# A helical minibinder against a bacterial phosphatase domain

The starting design was a 70-residue, four-helix minibinder set against a phosphotyrosine protein phosphatase I domain-containing protein from Pseudomonadota.

Target: MLLNRPCSVLILCTGNSARSILGEALFNHAGNGRFRAYSAGSHPVGKVNPFALEQIARLDTDTSRFRSKSWDEFEGQQAPELDFVITVCGNAANETCPRFPGAPHHIHWGLPDPAAVTDSEDATRAAFAATFETLKARIEAVANYNAQDREQLAEFMRSLANVNNQEELCA

Starting binder: QPVSEAELLTREEIRAMGGNEEQYFAYVYNRRRGLPLEEVAARLRMLYARYDEVVRRAAERFIEALLRRQ

Binder helices 2 and 3 lay along target residues A115 to E121. The start of helix 2 reached target T14 and H43, while binder residues 50 to 55 met the surface around target K47, N49 and P50.

All structures and outcomes came from comparing computed predictions, not from measurement. Each candidate was made from the reference, the best design so far.

## E22Q + R43G

Binder E22 hydrogen-bonded to target N49, and R43 formed a salt bridge with target D119. The mutations pushed predicted binding downward. No reliable pose emerged, but losing either charge may have mattered.

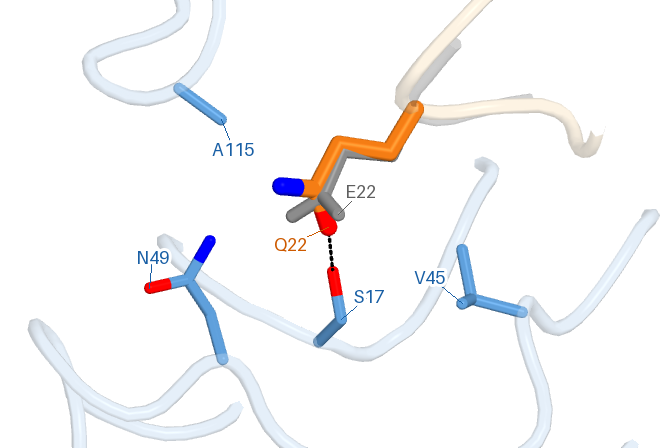
E22Q near target S17, V45, N49 and A115, with the old side chain gray, the new orange and target residues blue. Here and below, any dashes link polar atoms that lie close in one sampled model; the text follows the consensus of the predictions, so the two can differ.

## R15N + E22W + R33K

Binder R15 grazed target H43, E22 lay against A115, and R33 paired with D119. This candidate performed worse than the reference in prediction. Its placement was uncertain; tryptophan may have been too bulky at position 22.

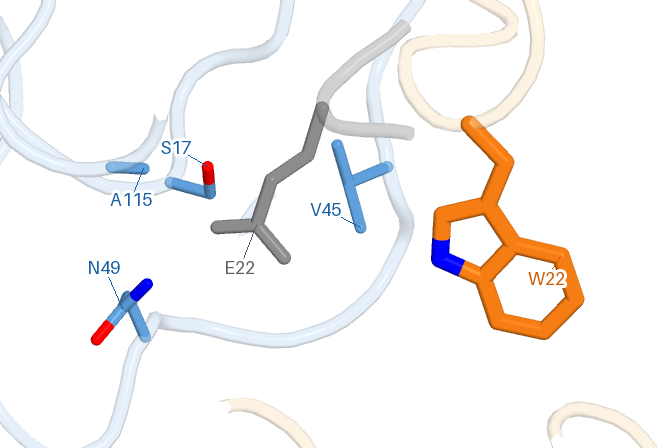
E22W, overlaid on the earlier pose, near target S17, V45, N49 and A115.

## M46L + Y51W

Binder M46 touched target T118, S120 and E121, while Y51 hydrogen-bonded to target N49. With these mutations, modelled binding declined. The pose was unresolved, though loss of the tyrosine hydroxyl was a plausible cost.

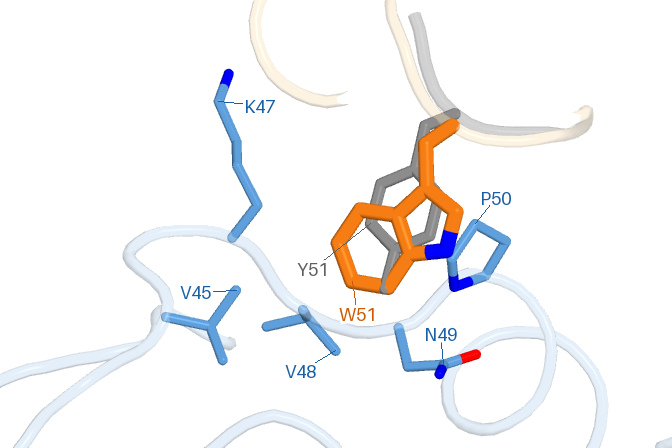
Y51W near target K47, N49 and P50.

## R15E + Y51R + D52S

Binder R15 brushed target H43, Y51 rested on N49 and P50, and D52 paired with K47. The mutations lowered expected binding. No dependable pose resulted; making the binder loop more positive beside a target lysine was probably unfavorable.

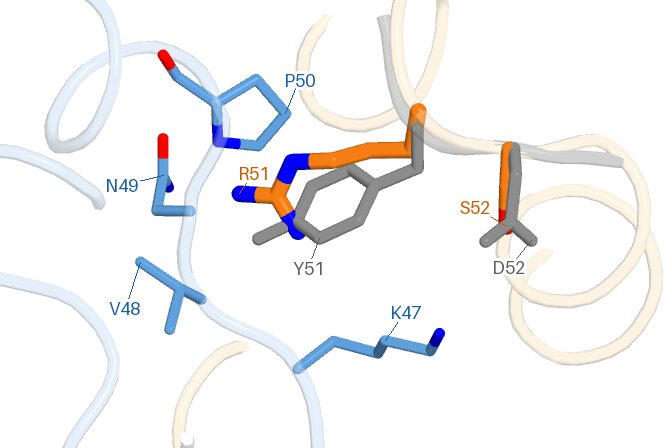
Y51R + D52S, overlaid on the earlier pose, near target K47, N49 and P50.

## R33K + R43N + D52L

Binder R33 and R43 both paired with target D119, and D52 with target K47. The candidate was predicted to bind less well than the reference. It could not be placed reliably, perhaps because two salt-bridging charges were gone.

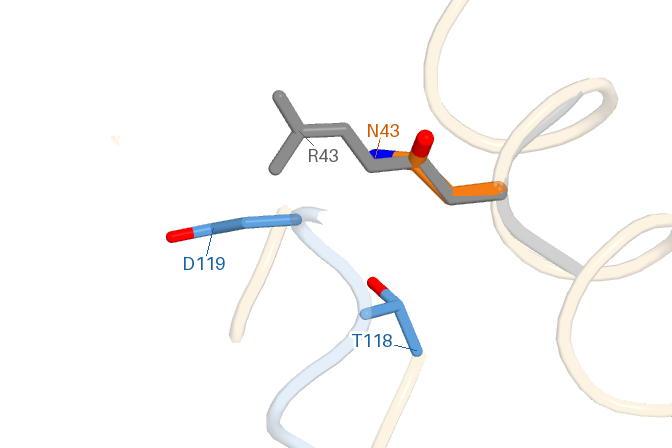
R43N, overlaid on the earlier pose, near target T118 and D119.

## E22H + Y29L + M46Y

Binder E22 engaged target N49, Y29 covered A116 and V117, and M46 lay against T118. Once all three were replaced, computed binding fell. The uncertain pose left the cause open.

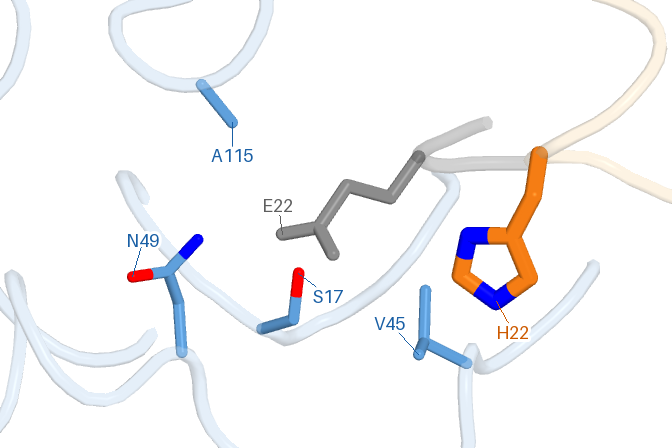
E22H, overlaid on the earlier pose, near target S17, N49 and A115.

## N20D + F25A

Binder N20, in a loop, touched target V45, and F25 on helix 2 leaned on target N91. The pair pushed predicted binding sharply upward, and this candidate replaced the starting design as the reference.

D20 still met target V45, while A25 only skimmed target D113 and A116. Binder Y29 gained a hydrogen bond to target D119 and R15 settled against H43, although binder R11 lost its salt bridge with target E95. Removing the ring may have let helix 2 seat better, and aspartate can stabilize the start of a helix, but neither mutation was tested alone.

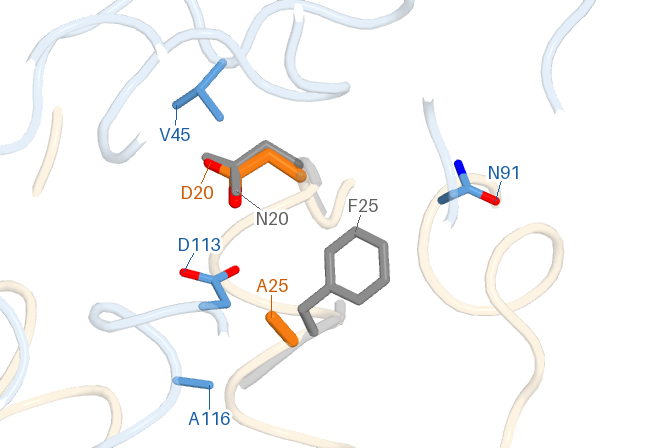
N20D + F25A near target V45, N91, D113 and A116.

## R43E + V55Q

Binder R43 paired with target D119, and V55 rested on target K47. In prediction, the candidate fared far worse than the reference. No trustworthy pose remained; repulsion between E43 and target D119 was a likely contributor.

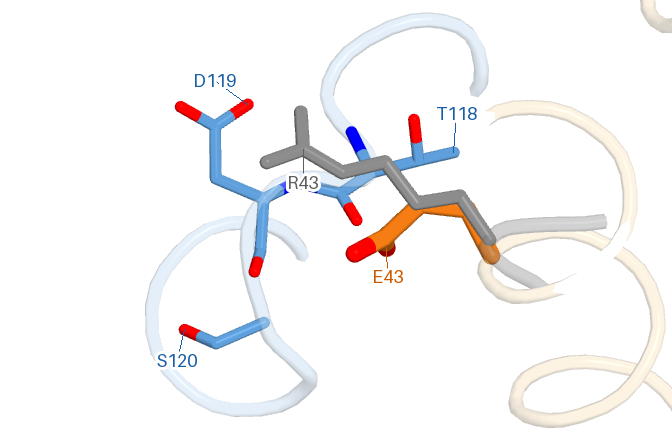
R43E, overlaid on the earlier pose, near target T118, D119 and S120.

## A25I + R43H

Binder A25 scarcely reached target D113 and A116, while R43 held target T118 and D119. With both mutated, modelled binding dropped steeply. Placement was unreliable. Isoleucine may have crowded the interface, and the shorter, mostly neutral histidine would poorly replace arginine in a salt bridge.

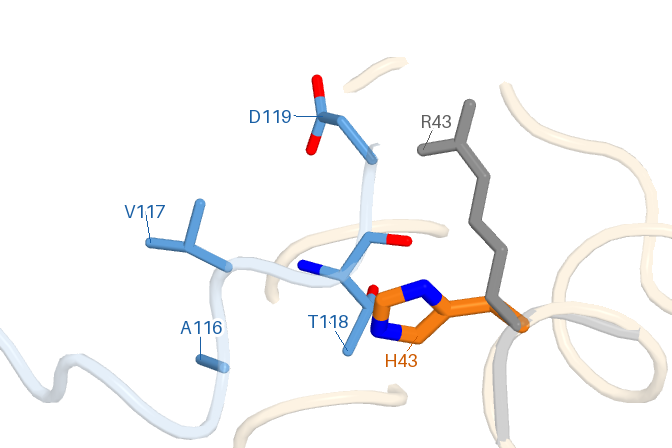
R43H, overlaid on the earlier pose, near target A116 to D119.

## I14V + V54E

Neither binder I14, on helix 1, nor V54, on helix 4, touched the target consistently. The mutations moved predicted binding upward, and both were carried forward. The new residues also made no lasting contact, but binder E22 and Y51 gained packing against target N49. The effect was presumably indirect.

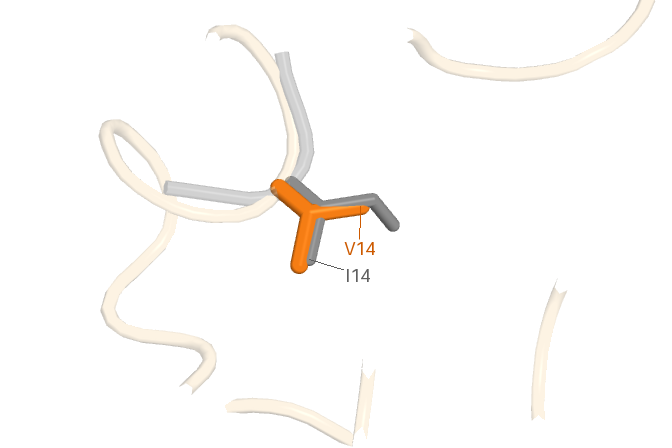
I14V, with no target residue close enough to be drawn.

## E21W + Y29L

Binder E21 lay against target T14 and G15, while Y29 covered target A116 and V117 and hydrogen-bonded to D119. The candidate's expected binding was far below that of the reference. Its pose was undetermined. Leucine could not supply tyrosine's hydrogen bond, and tryptophan may have fitted poorly against the target loop.

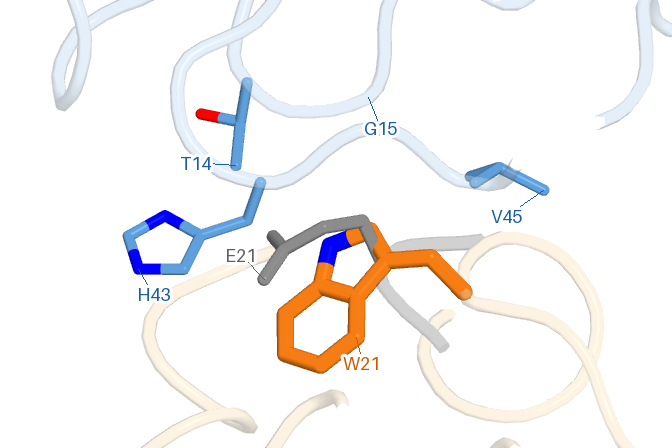
E21W near target T14, G15, H43 and V45.

## R15L + A25R + R33K

Binder R15 rested on target H43, A25 skimmed D113 and A116, and R33 paired with D119. When these mutations entered the reference, predicted binding declined greatly.

K33 kept the salt bridge, but L15 only grazed target H43. R25 paired with target D113 while approaching the like-charged target R19, and binder R11 lost its hold on target N91. Bulk and repulsion at position 25 may have outweighed the new salt bridge.

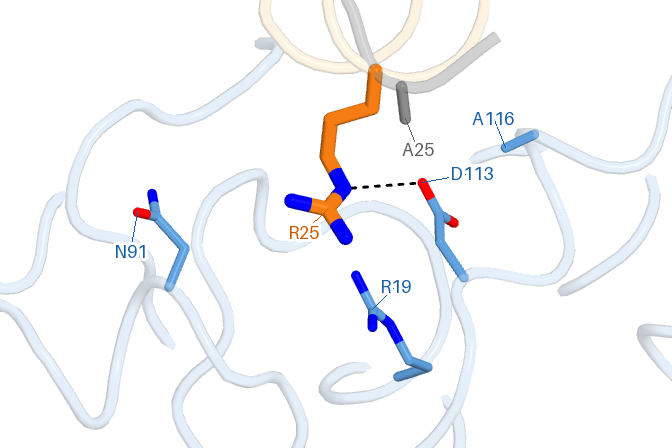
A25R near target R19, N91, D113 and A116.

## R11L + M46V

In the reference, binder R11 hydrogen-bonded to target N91, and M46 touched target T118 and S120. The mutations drove computed binding down. Neither shorter side chain kept a steady contact, suggesting that reach mattered, and binder E21 now sat near the like-charged target D113.

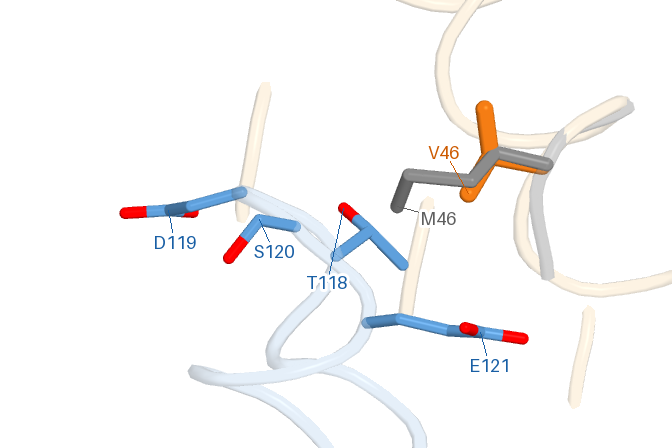
M46V near target T118 to E121.

## E21H + E22H + M46R

Binder E21 touched target T14 and G15, E22 hydrogen-bonded to S17 and N49, and M46 met T118 and S120. The candidate was modelled as a weaker binder than the reference.

H21 hydrogen-bonded to target R19, and H22 to target S17 and D113, but R46 found no stable partner. Position 22 no longer held target N49, and binder R33 lost target D119. These losses apparently exceeded the gains.

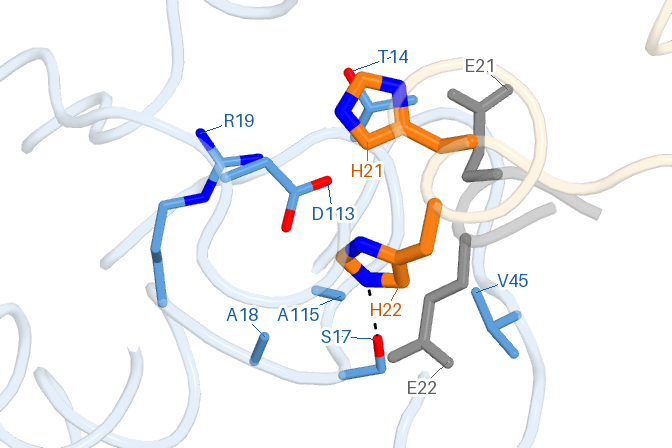
E21H + E22H near target T14, S17, R19, D113 and A115.

## R33K + M46R + L47Q

Binder R33 paired with target D119, while M46 and L47 both touched target T118. With these mutations, predicted binding improved, and the candidate became the reference.

K33 and Q47 preserved their predecessors' contacts, and R46 hydrogen-bonded to the backbone of target T118 and D119. Arginine suits the exposed carbonyls of a loop, which may explain the gain. It had made no such bonds in the preceding candidate, so its value probably depended on the accompanying residues.

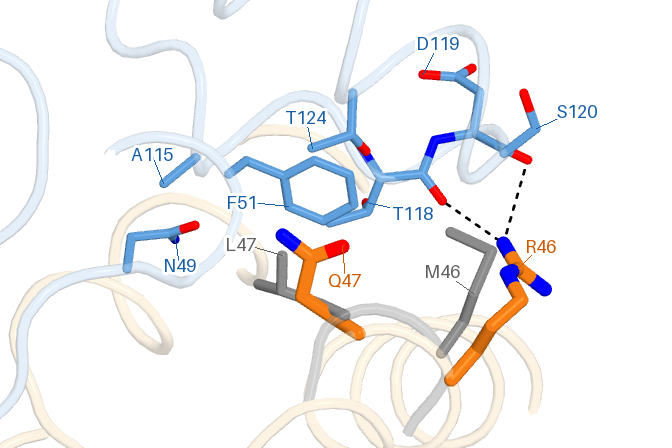
M46R + L47Q near target F51, T118, D119 and S120.

## E21N + N30E

Binder E21 lay on target T14 and G15, and N30 hydrogen-bonded to target T118. The pair sent expected binding sharply downward. No clear pose emerged; a new carboxylate near the loop bearing target D119 may have been unfavorable.

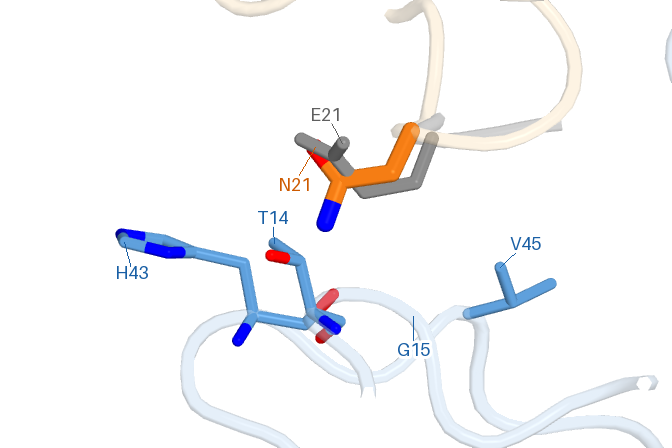
E21N, overlaid on the earlier pose, near target T14, G15, H43 and V45.

## E22L + K33E

Binder E22 hydrogen-bonded to target S17 and N49, and K33 paired with target D119. The candidate performed far worse than the reference in prediction. Its position was uncertain, but leucine could not make those hydrogen bonds, and E33 probably repelled target D119.

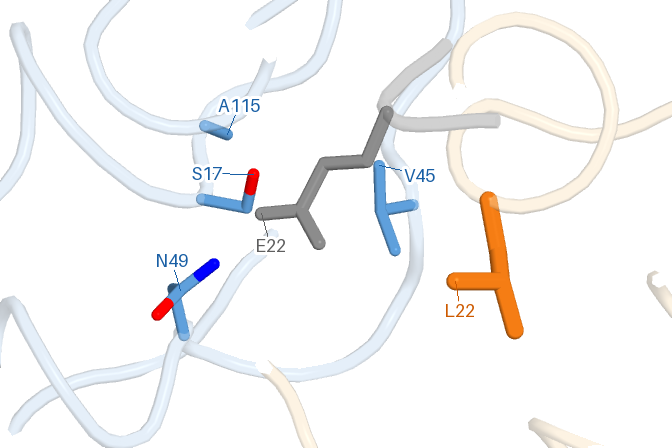
E22L, overlaid on the earlier pose, near target S17, N49 and A115.

## What the predictions favored

The best design carried I14V + N20D + F25A + R33K + M46R + L47Q + V54E. It had a confidently modelled interface and far better predicted binding than the start.

Final binder: QPVSEAELLTREEVRAMGGDEEQYAAYVYNRRKGLPLEEVAARLRRQYARYDEEVRRAAERFIEALLRRQ

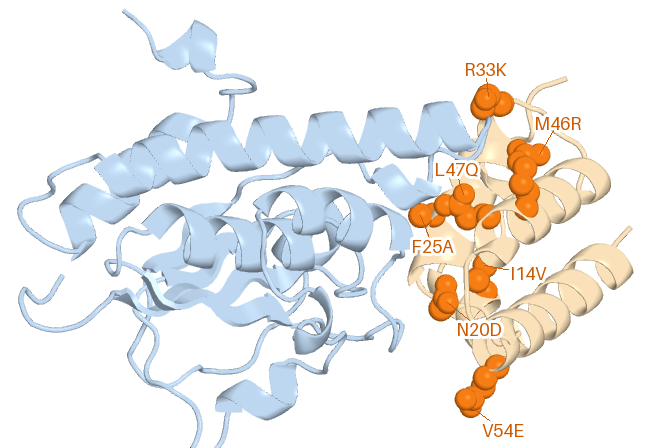
The final complex, with the target pale blue, the binder pale orange and side chains that differ from the start as orange spheres.

The predictions favored surrounding target T118 and D119 with positive charges and hydrogen-bond donors: binder Y29, N30, K33, R43 and R46. At a second polar site, binder E22 bonded to target S17 and N49, Y51 shared N49, and D52 paired with target K47. Binder R11 reached target N91, E21 lay on T14 and G15, and the never-mutated R50 bridged target E54 and E121. Alanine at binder position 25, introduced with D20, accompanied the largest gain.

The predictions disfavored candidates with bulk at binder position 25, acids at 30, 33 or 43, or replacements for E21, E22, Y29, R43, Y51 or D52. Because mutations always came in groups, these preferences for individual positions remained inferences.